# Fitting a minibinder to ribosomal protein eL27

How do you grip a protein surface where greasy side chains, exposed backbone and positive charges lie side by side? Covering nonpolar groups usually helps an interface, but any polar group buried along the way needs a new partner. That is the problem posed by this site on large ribosomal subunit protein eL27 from Alveolata.

Target sequence: MAKFLKYGRVVILLQGRFAGKKAVIVKSSEDGTKDRKFGHVLVAGVERSPKKVTKRMGSKKIQKRTSVKPFIKYVNLNHIMPTRYSVKELCDFKELVKEDKIKNNAKSEVRDTLKKVFVEKYRTINPEEKSASHTKFFFSKLRF

Starting binder, a helical design of 64 residues: GPESIEELNKRIEVFLKELGIDKKKLGDKFKKEVEKMKFKNFEEFRKVYYKFLDENEEEFDKPQ

Computed backbone of the complex, before any changes:
Amino acid sequence: MAKFLKYGRVVILLQGRFAGKKAVIVKSSEDGTKDRKFGHVLVAGVERSPKKVTKRMGSKKIQKRTSVKPFIKYVNLNHIMPTRYSVKELCDFKELVKEDKIKNNAKSEVRDTLKKVFVEKYRTINPEEKSASHTKFFFSKLRF
Amino acid sequence: GPESIEELNKRIEVFLKELGIDKKKLGDKFKKEVEKMKFKNFEEFRKVYYKFLDENEEEFDKPQ
Repeated sequence: MAKFLKYGRVVILLQGRFAGKKAVIVKSSEDGTKDRKFGHVLVAGVERSPKKVTKRMGSKKIQKRTSVKPFIKYVNLNHIMPTRYSVKELCDFKELVKEDKIKNNAKSEVRDTLKKVFVEKYRTINPEEKSASHTKFFFSKLRF
Repeated sequence: GPESIEELNKRIEVFLKELGIDKKKLGDKFKKEVEKMKFKNFEEFRKVYYKFLDENEEEFDKPQ
């Protein structure tokens, strides 16, 4: 499969529970594995996106609005659309999303850690950085 | 209910925006290729998009 389906690529899911949601590729298995004999990717995505905040909001309202609900899923390559955006520098997804923990029923622990990291990264977007537009895209909902 | 051809092509327009192929050369080339097309299903669009990415792999994968 092409180079554009690599670690850090932001994709849009086309099917399943998370259809229309954005996710990042953590690992690609183009030829499949013994457990999944079709081409697939492991993704970490945003099920519920954070909302915009203003300076006038109190700290409690800001905390509520910047909450992020992540997800982790193995997805068929035919069920994703790669975007031009990349968030490989957002965090160390290889360290945060370990397959050992997912297989050992520790998936909720991985999601809880991702949530904390995503909330922090969303709140600390530096608009002067080149990566800022990519990070904003990752945390935004598709417009309809 | 089932998605009409018009609804499908509107959804494709949204995906074109969200896919972020906004480099002048890539964006103009792809828009011209697909503007005149009426896709009967999303899989046709997806195949055209993946073929386009394969043909323009260096430019697509290039850092911005």

Nothing here has been measured: the structures and all effects on binding are a model's predictions. Each mutant is compared with the parent sequence, the best design up to that point. Replaced residues always belong to the binder, and the residues they touch belong to the target.

## 1. D61L

Asp61, on the binder's third helix, forms salt bridges with the target's Lys6 and Arg9. What happens when it becomes leucine?

Prediction: The modelled interaction gets stronger, and D61L is carried forward. Leu61 rests against the target's Lys3 and Phe4. Covering this nonpolar surface may be worth more than exposed salt bridges.

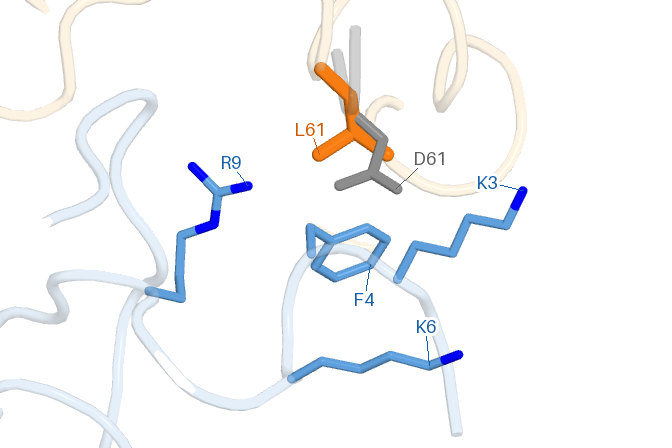
D61L with target Lys3, Phe4, Lys6 and Arg9; close-ups show the old side chain in gray, the new one in orange and target residues in blue. Only one of the repeated predictions is pictured each time, with dashes for its possible hydrogen bonds; some don't hold up in repeat predictions, and the text doesn't count them.

## 2. F15D/D54K/E57D

Phe15, on the first helix, touches Ile12, Leu14, Met81 and Phe144. Asp54 meets Phe4, while Glu57 lies against Lys3 and Phe4 and hydrogen-bonds to the Lys3 backbone. How do these three replacements fare?

Prediction: The mutant is a far poorer predicted binder, with no reliable placement on the target. A charge in Phe15's greasy surroundings is a plausible cause, though not an isolated one.

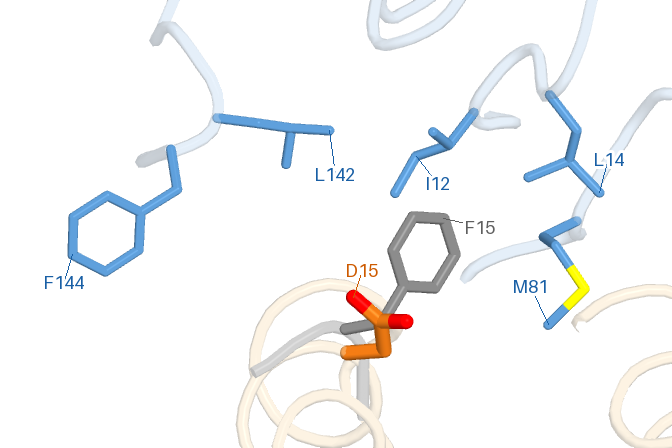
F15D with target Ile12, Leu14, Met81, Leu142 and Phe144.

## 3. E18Y/D54I/F60L

Glu18 pairs with Lys22 and touches Leu142, Asp54 meets Phe4, and Phe60 contacts Phe4, Thr83 and Arg84. What do tyrosine, isoleucine and leucine do here?

Prediction: The combination is computed to be highly favorable and becomes the parent sequence. Tyr18 nestles against the target's Phe137, Leu142 and Phe144 and hydrogen-bonds to the Arg143 backbone. Ile54 reaches Met1, and Leu60 keeps Phe4. Trading acids for nonpolar contact probably helps, but the credit cannot be divided.

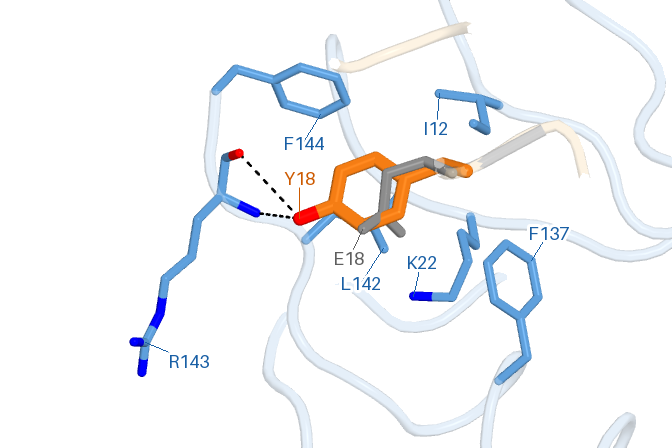
E18Y with target Lys22, Phe137, Leu142, Arg143 and Phe144.

## 4. F15T/Y18A

Phe15 touches Ile12, Leu14, Met81 and Phe144, and Tyr18 covers the target's C-terminal patch. What if both rings go?

Prediction: The pair is predicted to be roughly harmless, and the parent sequence stays. Thr15 keeps only Met81, while Ala18 touches Phe137 and Leu142. The binder's Lys10 and Arg11 now reach Phe144, and its Val14 reaches Arg143, which may compensate.

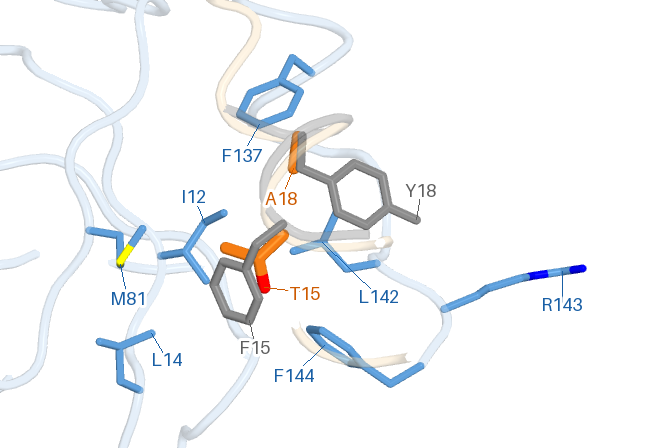
F15T/Y18A with target Ile12, Leu14, Met81, Phe137, Leu142 and Phe144.

## 5. F15I

Can isoleucine stand in for Phe15 among Ile12, Leu14, Met81 and Phe144, with Tyr18 still present?

Prediction: The modelled interaction gets much weaker. Ile15 reaches only Met81, and the binder's Arg46 lets go of Leu14 and the Asn78 backbone. Hydrophobicity alone seems insufficient, although threonine's tolerance alongside Ala18 suggests that context matters.

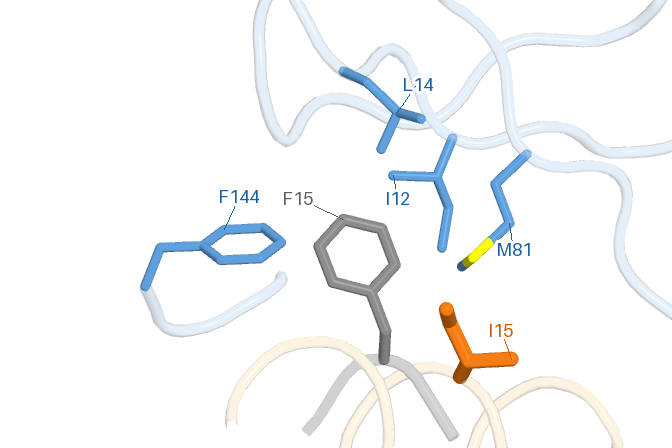
F15I with target Ile12, Leu14, Met81 and Phe144.

## 6. Y49V/L60Q

Tyr49, on the third helix, lies over Met81 and Pro82 and hydrogen-bonds to the Pro82 backbone. Leu60 touches Phe4. How do valine and glutamine compare?

Prediction: Together they are predicted to be very harmful, leaving no dependable bound arrangement. Valine cannot supply tyrosine's hydrogen bond and glutamine is polar, so either could be responsible.

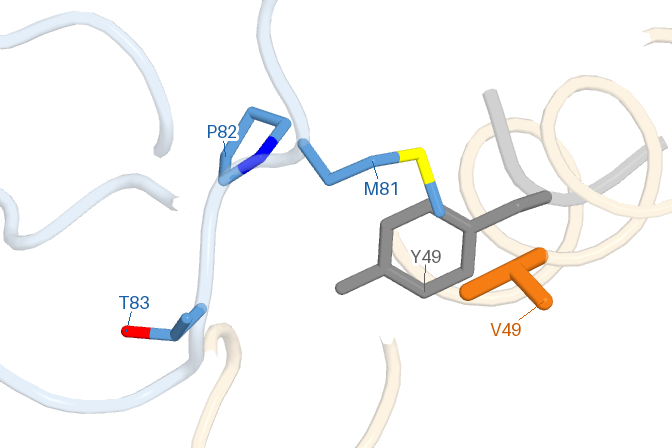
Y49V overlaid on the parent's pose, with target Met81, Pro82 and Thr83.

## 7. F15L/Y18S/L19V

Phe15 and Tyr18 cover the stretch from Ile12 to Phe144, while Leu19 touches Met81 and Thr83 and bonds backbone to backbone with Arg84. What if all three shrink?

Prediction: This is a much poorer predicted binder. Val19 preserves its contacts, but Leu15 loses Leu14 and Ser18 only grazes the target. The binder's Phe42 and Arg46 also leave Met81, suggesting that the loosening spreads.

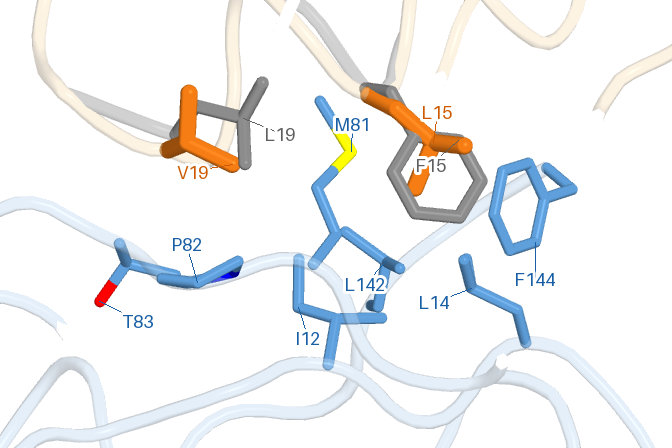
F15L and L19V with target Ile12, Leu14, Met81, Thr83 and Phe144.

## 8. L60S

Leu60, near the end of the third helix, touches Phe4. What does serine do in its place?

Prediction: The replacement is computed to be strongly unfavorable, and the binder has no convincing placement. Phenylalanine and leucine both support a complex here, so Phe4 appears to want a sizable nonpolar partner.

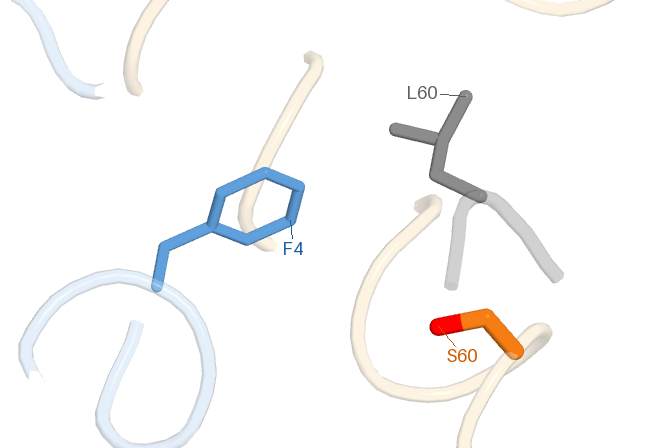
L60S overlaid on the parent's pose, with target Phe4.

## 9. Y50V/L53Q/I54M

Tyr50 touches Met1 and Pro82 and hydrogen-bonds to the backbone of Leu77 and Ile80. Leu53 contacts Met1, Phe4 and Pro82, and Ile54 meets Met1. How does this helix face respond to three replacements?

Prediction: The modelled interaction gets far weaker. Val50 and Met54 make no lasting contact, and Gln53 retains only Phe4. Lost packing and hydrogen bonds probably both contribute.

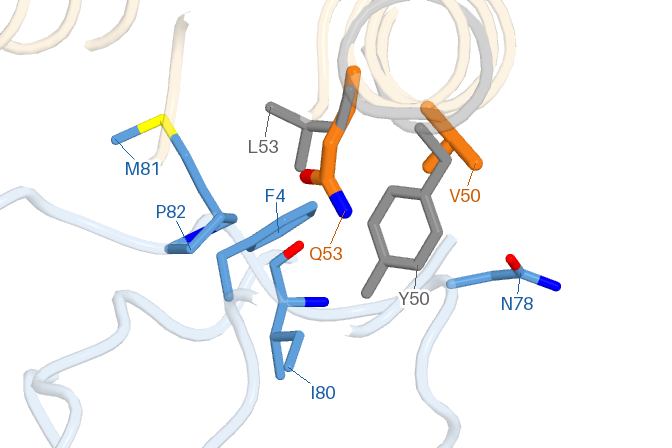
Y50V and L53Q with target Phe4, Asn78, Ile80, Met81 and Pro82, the old binder overlaid on the new pose.

## 10. Y49I/L53I

Tyr49 covers Met81 and bonds to Pro82, while Leu53 sits among Met1, Phe4 and Pro82. Can isoleucine serve at both positions?

Prediction: The pair is predicted to be severely harmful, and no trustworthy complex emerges. Isoleucine lacks the hydroxyl and branches close to the backbone, which may spoil the fit at either site.

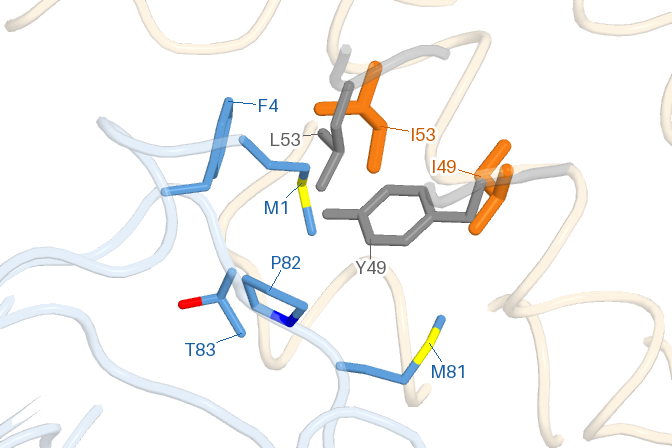
Y49I/L53I overlaid on the parent's pose, with target Met1, Phe4, Met81 and Pro82.

## 11. K24W/R46M/E57F

Lys24, in a loop, sits near the like-charged Arg84. Arg46 touches Leu14, Asn78 and Met81 and bonds to the Asn78 backbone. Glu57 lies by Phe4 and bonds to the backbone of Met1 and Lys3. What if all three turn hydrophobic?

Prediction: The result is a far poorer predicted binder. Trp24 gains Arg84 and Tyr85, but Met46 and Phe57 make no hydrogen bonds, and the binder's Leu19 loses its backbone bond to Arg84. The added packing apparently cannot repay these losses.

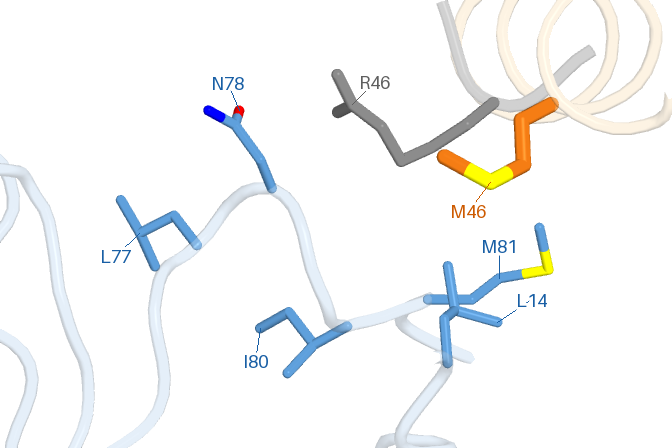
R46M with target Leu14, Leu77, Asn78, Ile80 and Met81.

## 12. F42D

Phe42, on the third helix, rests on Leu14 and Met81. What is the effect of aspartate?

Prediction: It is computed to be very unfavorable, with no credible docked structure. Burying a carboxylate against these nonpolar side chains would strip away its water without offering it a partner.

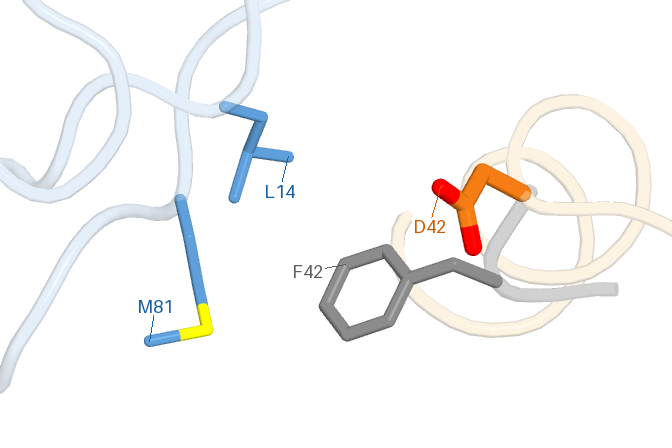
F42D with target Leu14 and Met81.

## 13. K23I/I54M/E57Q

Lys23 brushes Tyr85, Ile54 touches Met1, and Glu57 bonds to the target's N-terminal backbone. How do isoleucine, methionine and glutamine fare?

Prediction: The modelled interaction gets much weaker, and the binder's position becomes uncertain. Glutamine may be a poorer acceptor for backbone NH groups, but the cause remains unresolved.

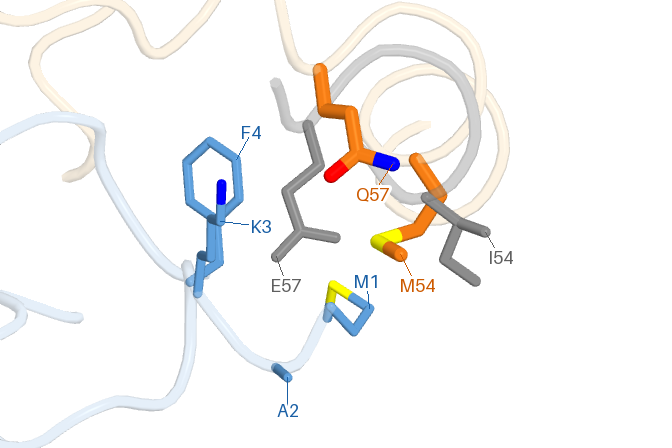
I54M and E57Q overlaid on the parent's pose, with target Met1, Ala2, Lys3 and Phe4.

## 14. R46K/K62R

Arg46 contacts Leu14, Asn78 and Met81, and Lys62, in the tail, grazes Arg84. Are the two basic residues interchangeable?

Prediction: The swap is predicted to be harmful. Lys46 keeps Leu14, Met81 and the backbone hydrogen bond but no longer packs against Asn78, while Arg62 makes no stable contact. Arginine's flat guanidinium may fit position 46 better.

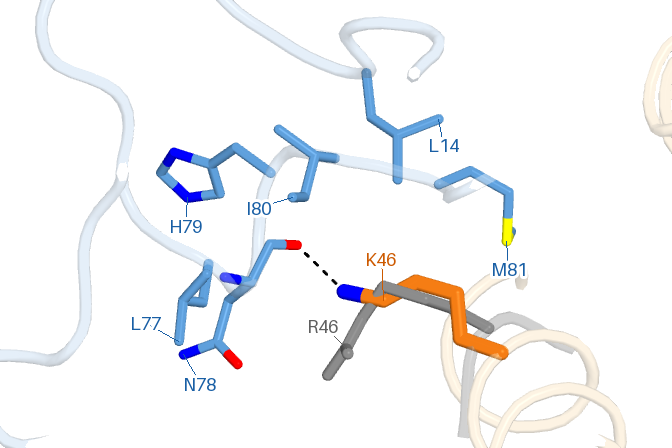
R46K with target Leu14, Leu77, Asn78 and Met81.

## 15. K25E/Q64D

Neither Lys25, on the second helix, nor the terminal Gln64 has a persistent target contact. What happens when both become acidic?

Prediction: The mutant is a better predicted binder, and both replacements are carried forward. Asp64 forms a salt bridge with the target's Arg84, while Glu25 stays clear of the interface. The bridge is a likely contributor, though extra negative charge may also suit this basic target.

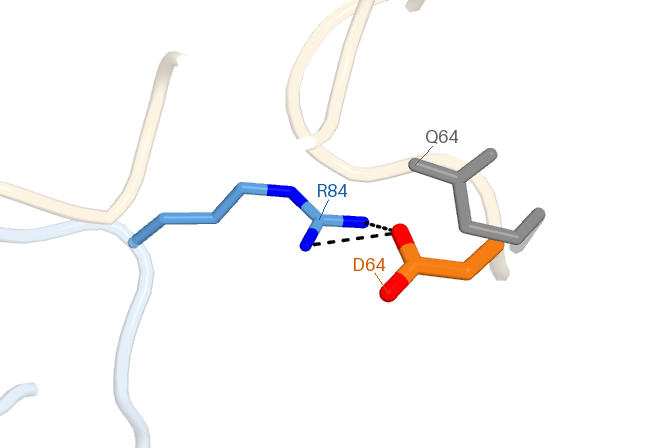
Q64D with target Arg84.

## 16. Y50A

Tyr50 touches Met1 and Pro82 and bonds to the backbone of Leu77 and Ile80. What does trimming it to alanine do?

Prediction: The modelled interaction gets far weaker. Ala50 keeps only Met1, and the binder's Glu57 loses its bond to Lys3. Tyrosine's reach and hydroxyl seem to anchor this helix.

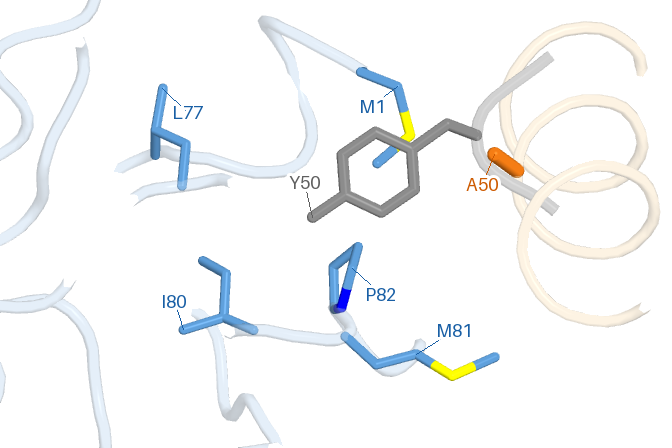
Y50A with target Met1, Leu77, Ile80, Met81 and Pro82.

## 17. Y18M/I21Q/L53I

Tyr18 covers Phe137, Leu142 and Phe144, Ile21 skims Arg84, and Leu53 touches Met1, Phe4 and Pro82. How do methionine, glutamine and isoleucine compare?

Prediction: The set is computed to be strongly unfavorable. Met18 shifts to Ile12, Thr83 and Phe137, Gln21 loses touch, and Ile53 retains only Phe4. The binder's Leu19 also loses its bond to Arg84, so the damage may be distributed.

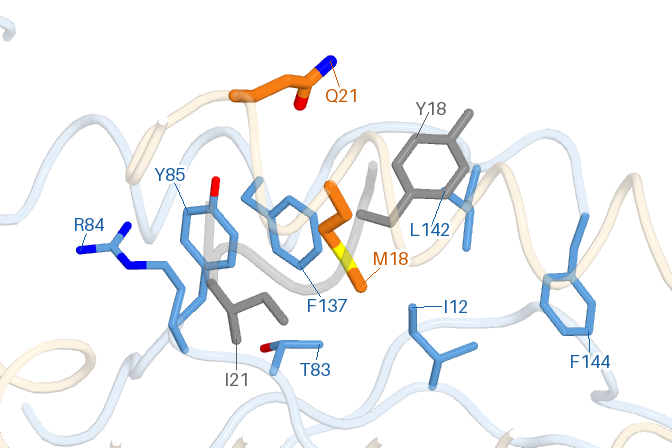
Y18M and I21Q with target Ile12, Thr83, Arg84, Phe137, Leu142 and Phe144.

## 18. K17A

Lys17, on the first helix, has no regular partner on the target. Does alanine change anything?

Prediction: It is predicted to be very harmful. Ala17 only brushes Tyr85, yet the binder's Phe15 leaves Ile12 and Leu14, and its Tyr18 leaves Phe137. The contacts at position 17 do not explain this shift.

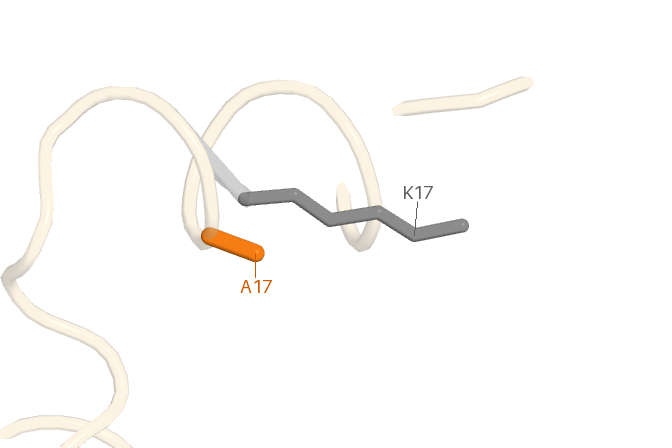
K17A, with no target residue close enough to draw.

## 19. F15S

Phe15 now touches Ile12, Leu14 and Phe144. How does serine do there?

Prediction: This mutant is a much poorer predicted binder. Ser15 makes only glancing contact with Leu14 and Met81, and the binder's Arg46 loses Leu14. With Tyr18 present, a small side chain probably leaves this hollow underfilled.

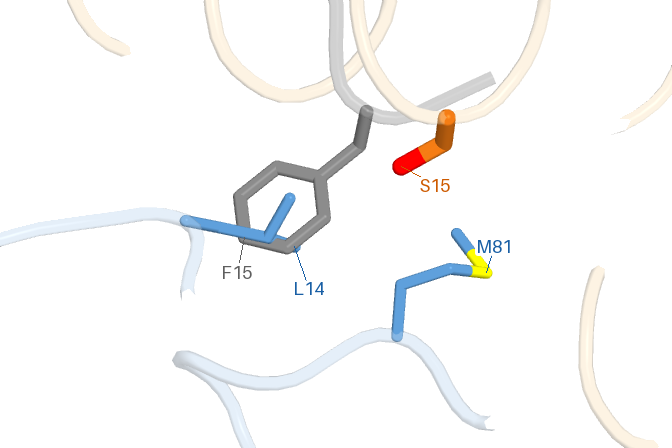
F15S with target Leu14 and Met81, the old binder overlaid on the new pose.

## What this target wants

The best design is mutant 15, carrying E18Y/K25E/D54I/F60L/D61L/Q64D. It is a far better predicted binder than the start, with a confidently modelled interface.

Final sequence: GPESIEELNKRIEVFLKYLGIDKKELGDKFKKEVEKMKFKNFEEFRKVYYKFLIENEEELLKPD

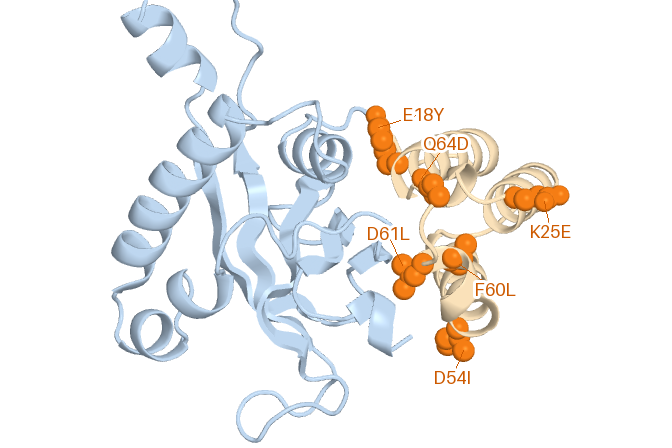
The final complex, with the target in pale blue, the binder in pale orange and side chains that differ from the start as orange spheres.

The predictions favor broad nonpolar coverage. The binder's Phe15, Leu19, Phe42 and Phe45 cover the target's Ile12, Leu14 and Met81, while Tyr18 takes the patch around Phe144. Leu53, Ile54, Leu60 and Leu61 cover the target's N-terminal region around Met1 and Phe4.

They also favor side chains that pack while hydrogen-bonding to target backbone: the binder's Arg46, Tyr49, Tyr50 and Glu57. Tyr50 has the clearest support, since the others change only in combinations. At the rim, an acid at position 64 appears to suit the target's Arg84.

The predictions argue against charge at binder position 42, small or polar residues at 60, and shortening Tyr50. Phe15 is best kept, its loss being tolerated only in F15T/Y18A. Lys17 is also worth keeping, even though it makes no steady contact with the target.